# Editing a nanobody against lysozyme

The target is a lysozyme, an enzyme that cleaves bacterial cell walls.

Target sequence: MLNFLDTSNHQGGYNPALTGADAVIVKATQGNWFVDAYCDATIQQAISADMPWGFYHFADSGSAITEAGFFLDNCLNYFGQGIPVLDWEGNQTVEWVNAFVGHVHDKTGVWPWIYANPWRFNQGGVNPNCARWVADYPDVASPTWSQAQGWDCPAADGNVVAWQFCSDGTVNGITGNVDLDLFYGDKEQWQAYARGDNGPDSGGNDGGANPDGVAVLENSAYKVTIERK

Starting nanobody: QVQLVETGGGLVQPGGSLKLSCAASGSIGVFEYMGWYRQAPGKQRELVATMSSDGVSYSEDSVKGRFTISRDNAKNTVYLQMNSLKPEDTAVYYCNAIEDVDEEEQYWGQGTQVTVSS

Predicted starting complex, target first:
């Protein structure tokens, strides 16, 4: 299980290695019009610290193909090394979401994670190849990673691998509120998602949400269960 | 009404230099981001460089080390110093200003032509 945070332009510049996190995911792009200038600086610091990392696109009002193209054009150097994510918080349909992630996969060979609340996933029809990063906040003010590790990951349709459990967290080296997250796998499983190793021949790192210390790796051809001892 | 006016485009030989300028009028405050995009014929508009109000910048890989973005917040003006120009830098260069990312308050200039001719 990895503790991670996610940040955007709202957190400004910081060093992820000083936060106590194991990993970091940063906003890269939004729509067809915004590139986050802090994204690359934060990623380079994560790389220097040998921290796992990812990068996300904030879904906006453009067409799925236009926004996926913008994400690819500005983030191509990150693919294969960090986890690509679609941040789905707007009015986009399941068809829009599937077109976006399909286009990214067609161009890179990597299925993005999808970040959303459980009810968006529970509509059904969301591409099953994309791991889920669920946002669902317990009624606890400013929870910590250690507290959240003692709680059950929320259920949602699909392969839930990560949980954003708050938006009011605090960490060293960042002023103000921070999104805090758990990943239900280890560093090697994180890197497998970054490389796109979820095909039949890769032994896929599709890890399921499993707080009992059991990691589940699953793709269309294989399911592997790893017990934490 | 916010208006962005680009200046400094033109024709230059390979290896030459240009400095683009974009002044904003009609804004009350400092823009969260100002930047430069370019569009060559038959291609999508692509980011060249962007800078936050705090001076944090990002440039696309093909221009790193050759182009330098800077801004003057007091004048609401952004600059692009373009050195070691190549034929592939030929495009219309657009100024972009973002007042608020969350409110999608963004503005675009009309563009200035840069032509690098061998």
């Amino acid at each position: 299980m990895l503790n991670f945070l996610d940040t955007s332009n709202h957190q400004g510049g910081y060093n992820p290695a000083l936060t106590g996190a194991d990993a970091v995911i940063v906003k890269a792009t939004q729509g067809n019009w915004f590139v986050d200038a802090y994204c690359d600086a934060t990623i380079q610091q994560a790389i220097s610290a040998d921290m796992p990392w990812g990068f996300y696109h904030f879904a906006d009002s453009g067409s799925a193909i236009t926004e996926a193209g913008f994400f690819l054009d500005n983030c191509l150097n990150y693919f294969g090394q960090g986890i690509p994510v679609l941040d789905w918080e707007g009015n986009q349909t399941v068809e829009w979401v599937n077109a976006f992630v399909g286009h990214v996969h067609d161009k890179t060979g990597v299925w993005p994670w999808i970040y959303a609340n459980p009810w968006r996933f529970n509509q059904g029809g969301v591409n099953p190849n994309c791991a889920r990063w669920v946002a669902d906040y317990p009624d606890v003010a400013s929870p910590t990673w250690s507290q959240a590790q003692g709680w059950d990951c929320p259920a949602a349709d699909g392969n839930v691998v990560a949980w954003q459990f708050c938006s009011d967290g605090t960490v060293n080296g960042i002023t103000g509120n921070v999104d805090l997250d758990l990943f239900y796998g280890d560093k090697e499983q994180w890197q497998a998602y970054a490389r796109g190793d979820n095909g039949p021949d890769s032994g896929g790192n599709d890890g399921g949400a499993n707080p009992d210390g059991v990691a589940v790796l699953e793709n269309s051809a294989y399911k592997v269960t790893i017990e934490r001892k | 009404q916010v208006q962005l006016v680009e200046t400094g485009g033109g024709l230059v030989q390979p290896g030459g230099s240009l400095k683009l300028s974009c002044a904003a009028s009609g804004s009350i405050g400092v823009f969260e981001y100002m930047g430069w995009y370019r569009q060559a014929p038959g291609k999508q508009r692509e980011l060249v460089a962007t800078m936050s109000s705090d001076g944090v910048s990002y440039s696309e890989d093909s221009v790193k080390g050759r182009f330098t973005i800077s801004r003057d917040n007091a004048k609401n003006t952004v600059y692009l110093q373009m050195n070691s120009l190549k034929p592939e830098d030929t495009a219309v260069y657009y100024c972009n200003a973002i007042e608020d990312v969350d409110e999608e308050e963004q503005y675009w200039g009309q563009g200035t032509q840069v032509t690098v001719s061998s």

The site centres on a target loop carrying W33, F34, V35 and A37, with Y38 and D40 in the adjoining helix. The nanobody meets it with its three variable loops (CDRs) and its framework. Numbering is sequential along each chain rather than by an antibody scheme.

All structures and outcomes here are computed predictions, untested by experiment. Each variant is built on and compared with the working design, the best so far.

## CDR3 and CDR2 along the target loop

Q: What happens to binding in the E104->G variant?

A: Predicted binding goes down sharply. Binder E104, in CDR3, rests against target W33, close to the like charge of target D60. Glycine removes both the charge and the side chain's packing surface, and the model finds no reliable placement for the nanobody. In this background, lost packing or a looser loop may outweigh any relief from repulsion. The starting sequence remains the working design.

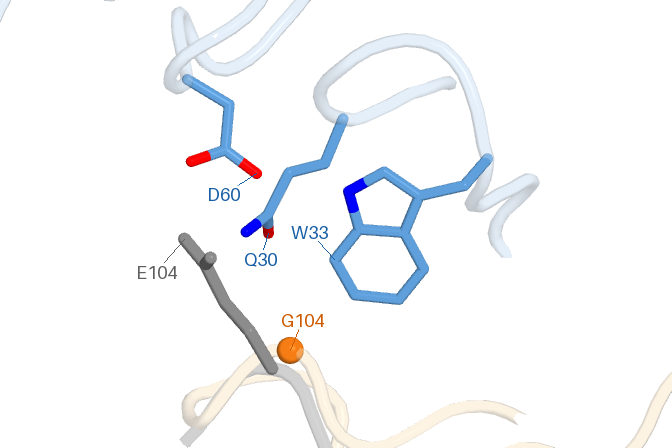
Binder E104->G near target Q30, W33 and D60, with the old side chain gray, the new one orange and target residues blue. Dashes in these pictures mark polar contacts in a single prediction; the description keeps to bonds found in a majority of the models.

Q: Would you keep the V56->I/N96->S variant or drop it?

A: Drop it; binding is predicted to suffer badly. Binder V56, in CDR2, lies against target A37 and Y38, while binder N96, in CDR3, only grazes target W33. Isoleucine adds bulk and serine shortens a polar side chain. The resulting complex is too uncertain to show which edit does the harm.

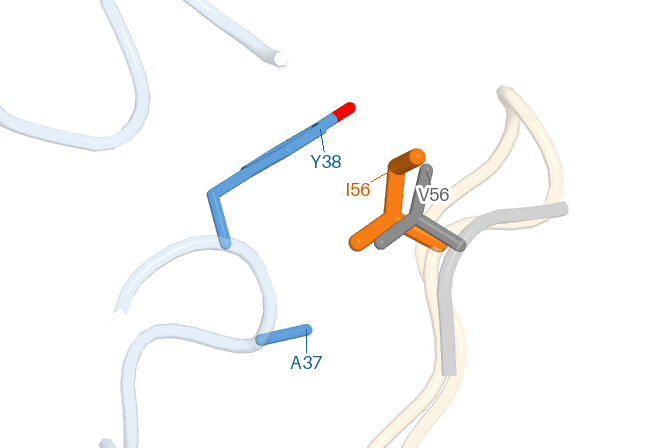
Binder V56->I beside target A37 and Y38, overlaid on the working design's pose.

Q: Does I98->A/V101->E cost us anything in binding to the target?

A: Yes, much of the predicted binding is lost. In CDR3, binder I98 covers target W33 and F34, and binder V101 also meets F34. The variant has no dependable docking position. Shrinking one hydrophobic side chain and charging the other plausibly spoils the match to these rings, though the two effects cannot be separated.

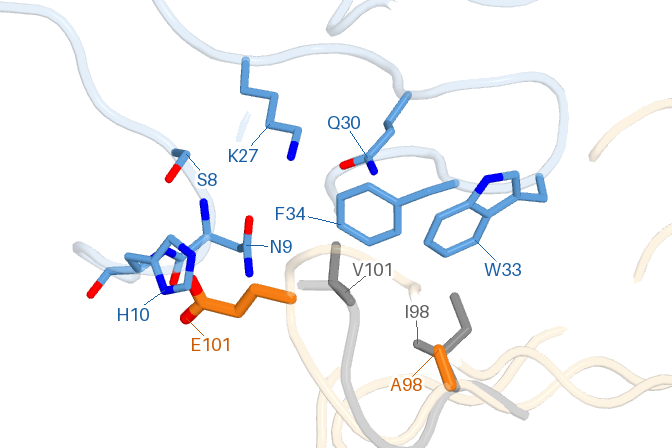
Binder I98->A/V101->E overlaid on the working design's pose, near target H10, K27, W33 and F34.

Q: What happens to binding in the S52->L variant?

A: It is expected to fall steeply. Binder S52, in CDR2, sits against target Y38 and hydrogen-bonds to it. Leucine cannot make that bond and may be too large for the space, which could explain why no convincing complex emerges. Serine stays.

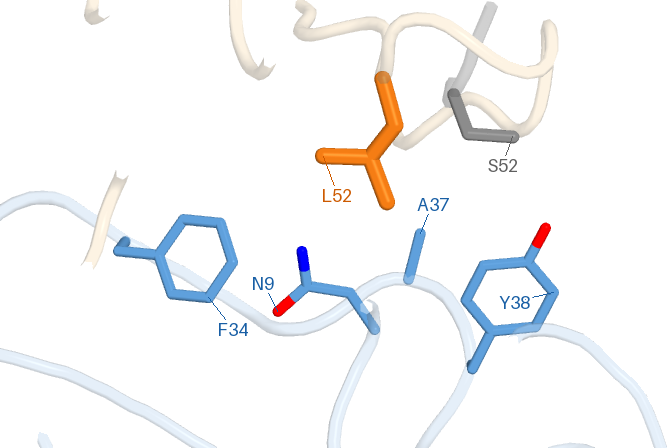
Binder S52->L with target N9, F34, A37 and Y38.

Q: Would you keep the F31->L/V56->Y variant or drop it?

A: Keep it; predicted binding improves. Binder position 31, in CDR1, makes no lasting target contact with either side chain. Binder Y56 retains valine's contacts with target A37 and Y38 and extends to G13 and A41.

Nearby, binder D54 now leans on target Y38, and binder Y58 hydrogen-bonds to the backbone of target N74, while binder T50 and Y58 lose their packing on target A37. The broad tyrosine ring is a plausible source of the gain, but neither edit is tested alone. Both enter the working design.

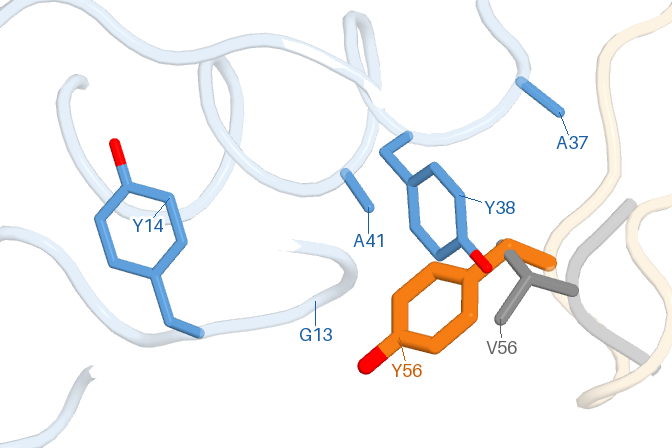
Binder V56->Y among target G13, Y14, A37, Y38 and A41.

## Around target A37 and Y38

Q: Does Y56->R cost us anything in binding?

A: Yes, the predicted loss is large. Binder Y56 spans target G13, A37, Y38 and A41, and with arginine the nanobody no longer docks reliably. A flexible, charged side chain probably makes a poor substitute for a ring on this uncharged patch.

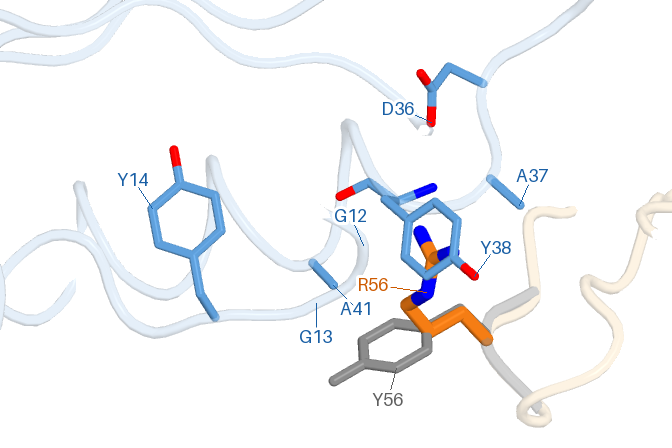
Binder Y56->R overlaid on the working design's pose, near target G13, A37, Y38 and A41.

Q: What happens to binding in the Y33->G variant?

A: Modelled binding drops a long way. Binder Y33, in CDR1, touches target N9, F34, A37 and Y38. Glycine leaves no side chain to fill that space and may loosen the loop, a likely reason the complex becomes ill defined. The edit is discarded.

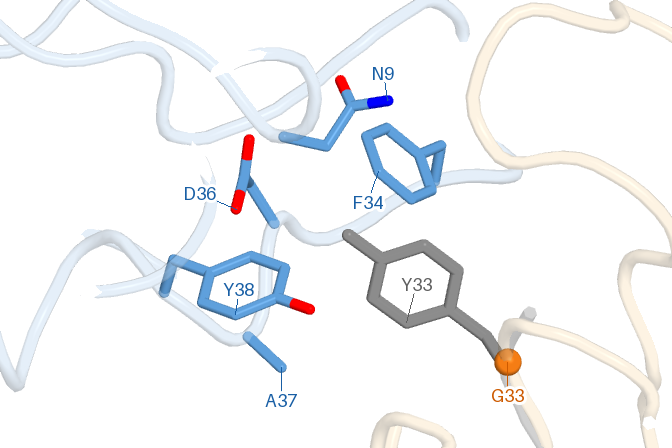
Binder Y33->G overlaid on the working design's pose, facing target N9, F34, A37 and Y38.

Q: Would you keep the Y56->M/S57->E variant or drop it?

A: Drop it; computed binding suffers heavily. Methionine replaces the binder ring lying over target G13, A37, Y38 and A41, while glutamate adds charge where binder S57 just brushes target A37. No trustworthy arrangement results. Losing the ring may be enough to explain this, but the glutamate could contribute.

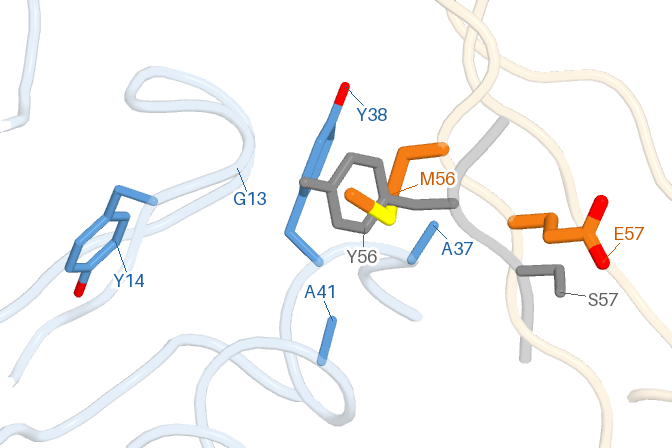
Binder Y56->M/S57->E with target G13, Y14, A37, Y38 and A41.

## The rings of target W33 and Y38

Q: Does Q106->Y cost us anything in binding to the target?

A: No, it is predicted to gain binding. Binder position 106, in CDR3, lies against target W33 both before and after the edit, and an aromatic ring probably offers that tryptophan a better surface than glutamine does. Binder T50 also regains contact with target A37, while binder Y37 loses its hydrogen bond to the backbone of target W33. The edit joins the working design.

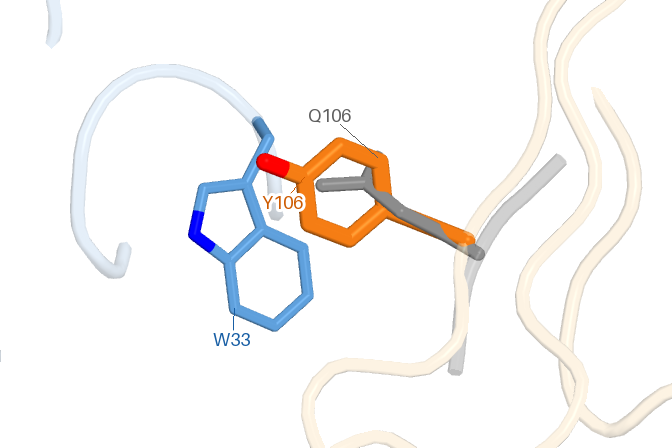
Binder Q106->Y beside target W33.

Q: What happens to binding in the D54->P/Y56->R variant?

A: It is predicted to decline severely. Binder D54 touches and hydrogen-bonds to target Y38, and binder Y56 here contacts target G13, Y38 and A41. Proline removes the bonding group and constrains CDR2, and the variant's placement is unresolved. Arginine alone is already damaging in an earlier background, so proline's share is unknown. Neither edit is kept.

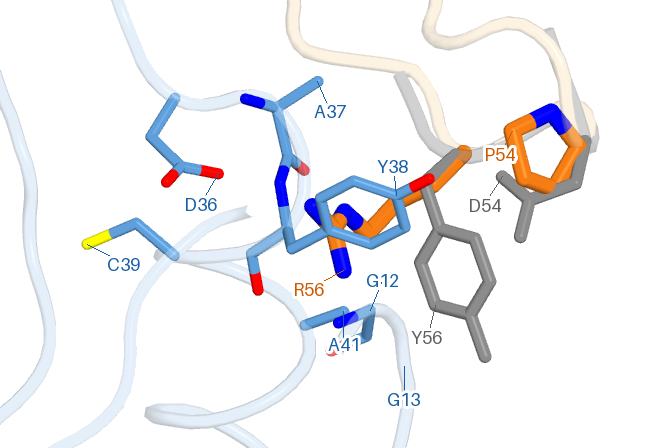
Binder D54->P/Y56->R overlaid on the working design's pose, near target G13, A37, Y38 and A41.

Q: Would you keep the Y33->W/E104->G variant or drop it?

A: Keep it; binding improves in the model. The new binder W33 holds on to target A37 and Y38 but gives up N9 and F34. Binder G104 only skims target W33 and no longer puts a negative charge near target D60.

In the framework, binder Y37 now rests on target V35 and hydrogen-bonds to its backbone, and binder K43 reaches target D73. Binder T50 leaves target A37, while target Y38 loses its packing with binder S52 and its hydrogen bond with binder D54.

These mixed changes do not clearly explain the gain. Since E104->G alone harms the starting design, its effect seems to depend on context, perhaps on the new tryptophan or on binder Y106 now covering target W33. Both edits are carried forward.

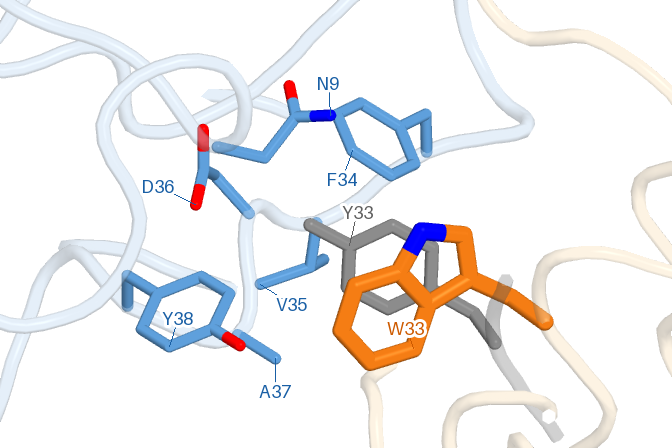
Binder Y33->W with target N9, F34, V35, A37 and Y38.

Q: Does Y106->G cost us anything in binding?

A: Yes, some predicted binding is lost. Binder Y106 lies on target W33, whereas glycine makes no stable contact, and the nanobody shifts. Binder W33 picks up target F34 and D36. Binder Y37 trades its contacts with target V35 and F70 for a hydrogen bond to the backbone of target W33. The ring at 106 appears to help set the nanobody's orientation, and it stays.

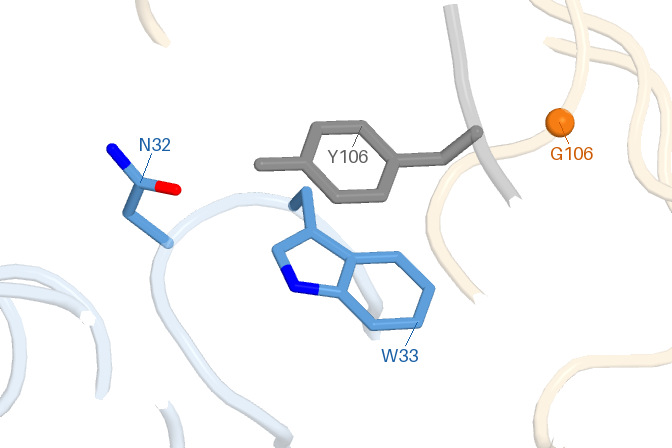
Binder Y106->G beside target N32 and W33.

## Binder positions 56 and 106

Q: What happens to binding in the Y56->N variant?

A: Computed binding goes down sharply. Binder Y56 now hydrogen-bonds to the backbone of target A37 and presses against A37 and Y38. Asparagine can form hydrogen bonds but probably lacks the reach and flat surface to do the same job, and no reliable complex forms in the model.

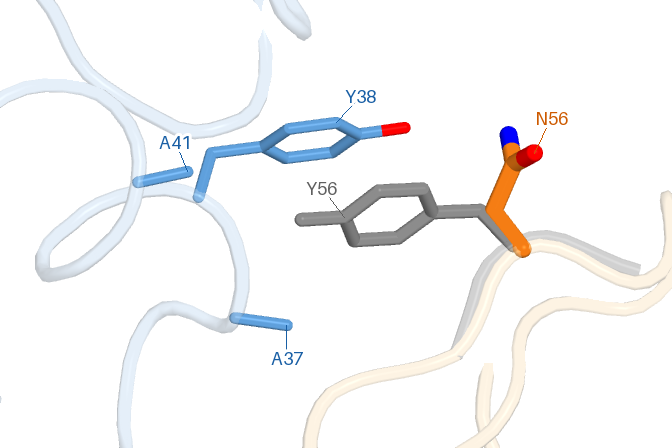
Binder Y56->N overlaid on the working design's pose, with target A37, Y38 and A41.

Q: Would you keep the Y56->L/Y106->F variant or drop it?

A: Drop it; binding is expected to suffer greatly. Leucine removes the ring and hydroxyl that binder Y56 presents to target A37 and Y38. Phenylalanine preserves a ring at binder position 106, which faces target W33, and so looks the milder change. With the docking uncertain, however, this pair alone cannot assign the blame.

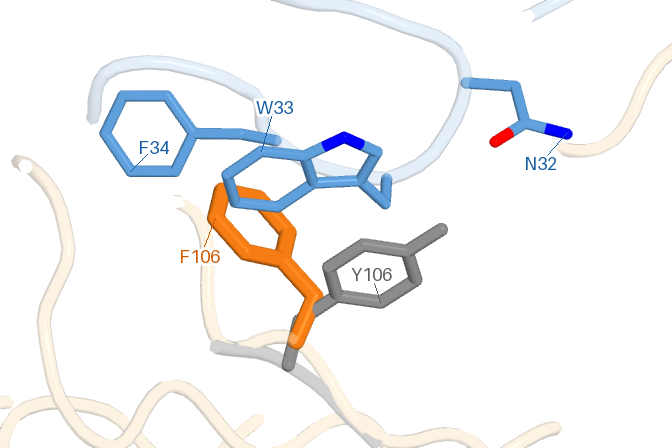
Binder Y106->F overlaid on the working design's pose, with target N32, W33 and F34.

Q: Does Y56->L alone cost us anything in binding?

A: Yes, a great deal of predicted binding is lost. Tyrosine's hydrogen bond to target A37 and its packing on A37 and Y38 give way to a poorly defined complex. Leucine is thus sufficient to account for the previous result, leaving Y106->F unjudged. Hydrophobicity alone seems inadequate here, and since valine supports docking in the starting design, shape and context probably both matter.

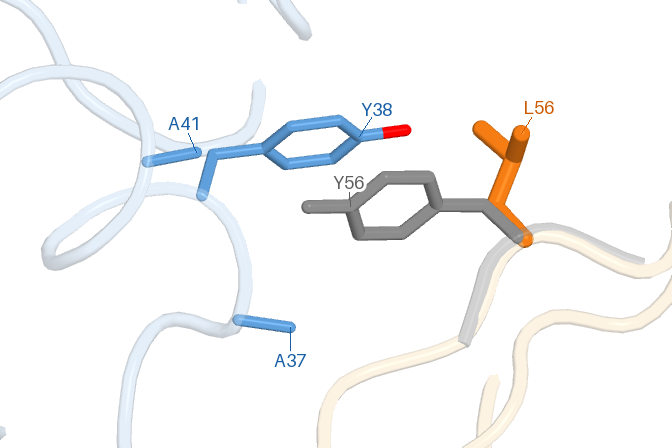
Binder Y56->L overlaid on the working design's pose, with target A37, Y38 and A41.

## The whole interface

The best design carries F31->L/Y33->W/V56->Y/E104->G/Q106->Y. It is predicted to bind far better than the start, with a confidently modelled interface.

Final sequence: QVQLVETGGGLVQPGGSLKLSCAASGSIGVLEWMGWYRQAPGKQRELVATMSSDGYSYSEDSVKGRFTISRDNAKNTVYLQMNSLKPEDTAVYYCNAIEDVDEGEYYWGQGTQVTVSS

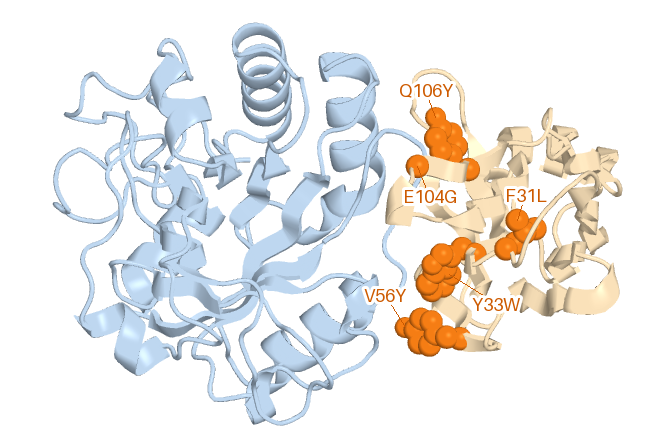
The final complex, with the target pale blue, the binder pale orange and side chains that differ from the start as orange spheres.

The predictions favor aromatic and hydrophobic cover for the target's stretch from W33 to Y38. Target A37 and Y38 suit tyrosine at binder position 56 and a large ring at 33, with small, polar serine preferred to leucine at 52. Target W33 and F34 suit the binder's hydrophobic I98 and V101, with binder Y106 adding a ring against W33.

Other modelled contacts, never edited, surround this core. Binder D102 hydrogen-bonds to target H10, binder Y37 and L47 cover target V35, and framework residues 43 to 47 meet the target helix around D73 and N74.

The predictions argue against replacing binder Y56 with arginine, asparagine or leucine, stripping binder position 33 or 106 to glycine, or shrinking I98 while charging V101. They favor glycine at binder position 104 only in company with the other retained edits.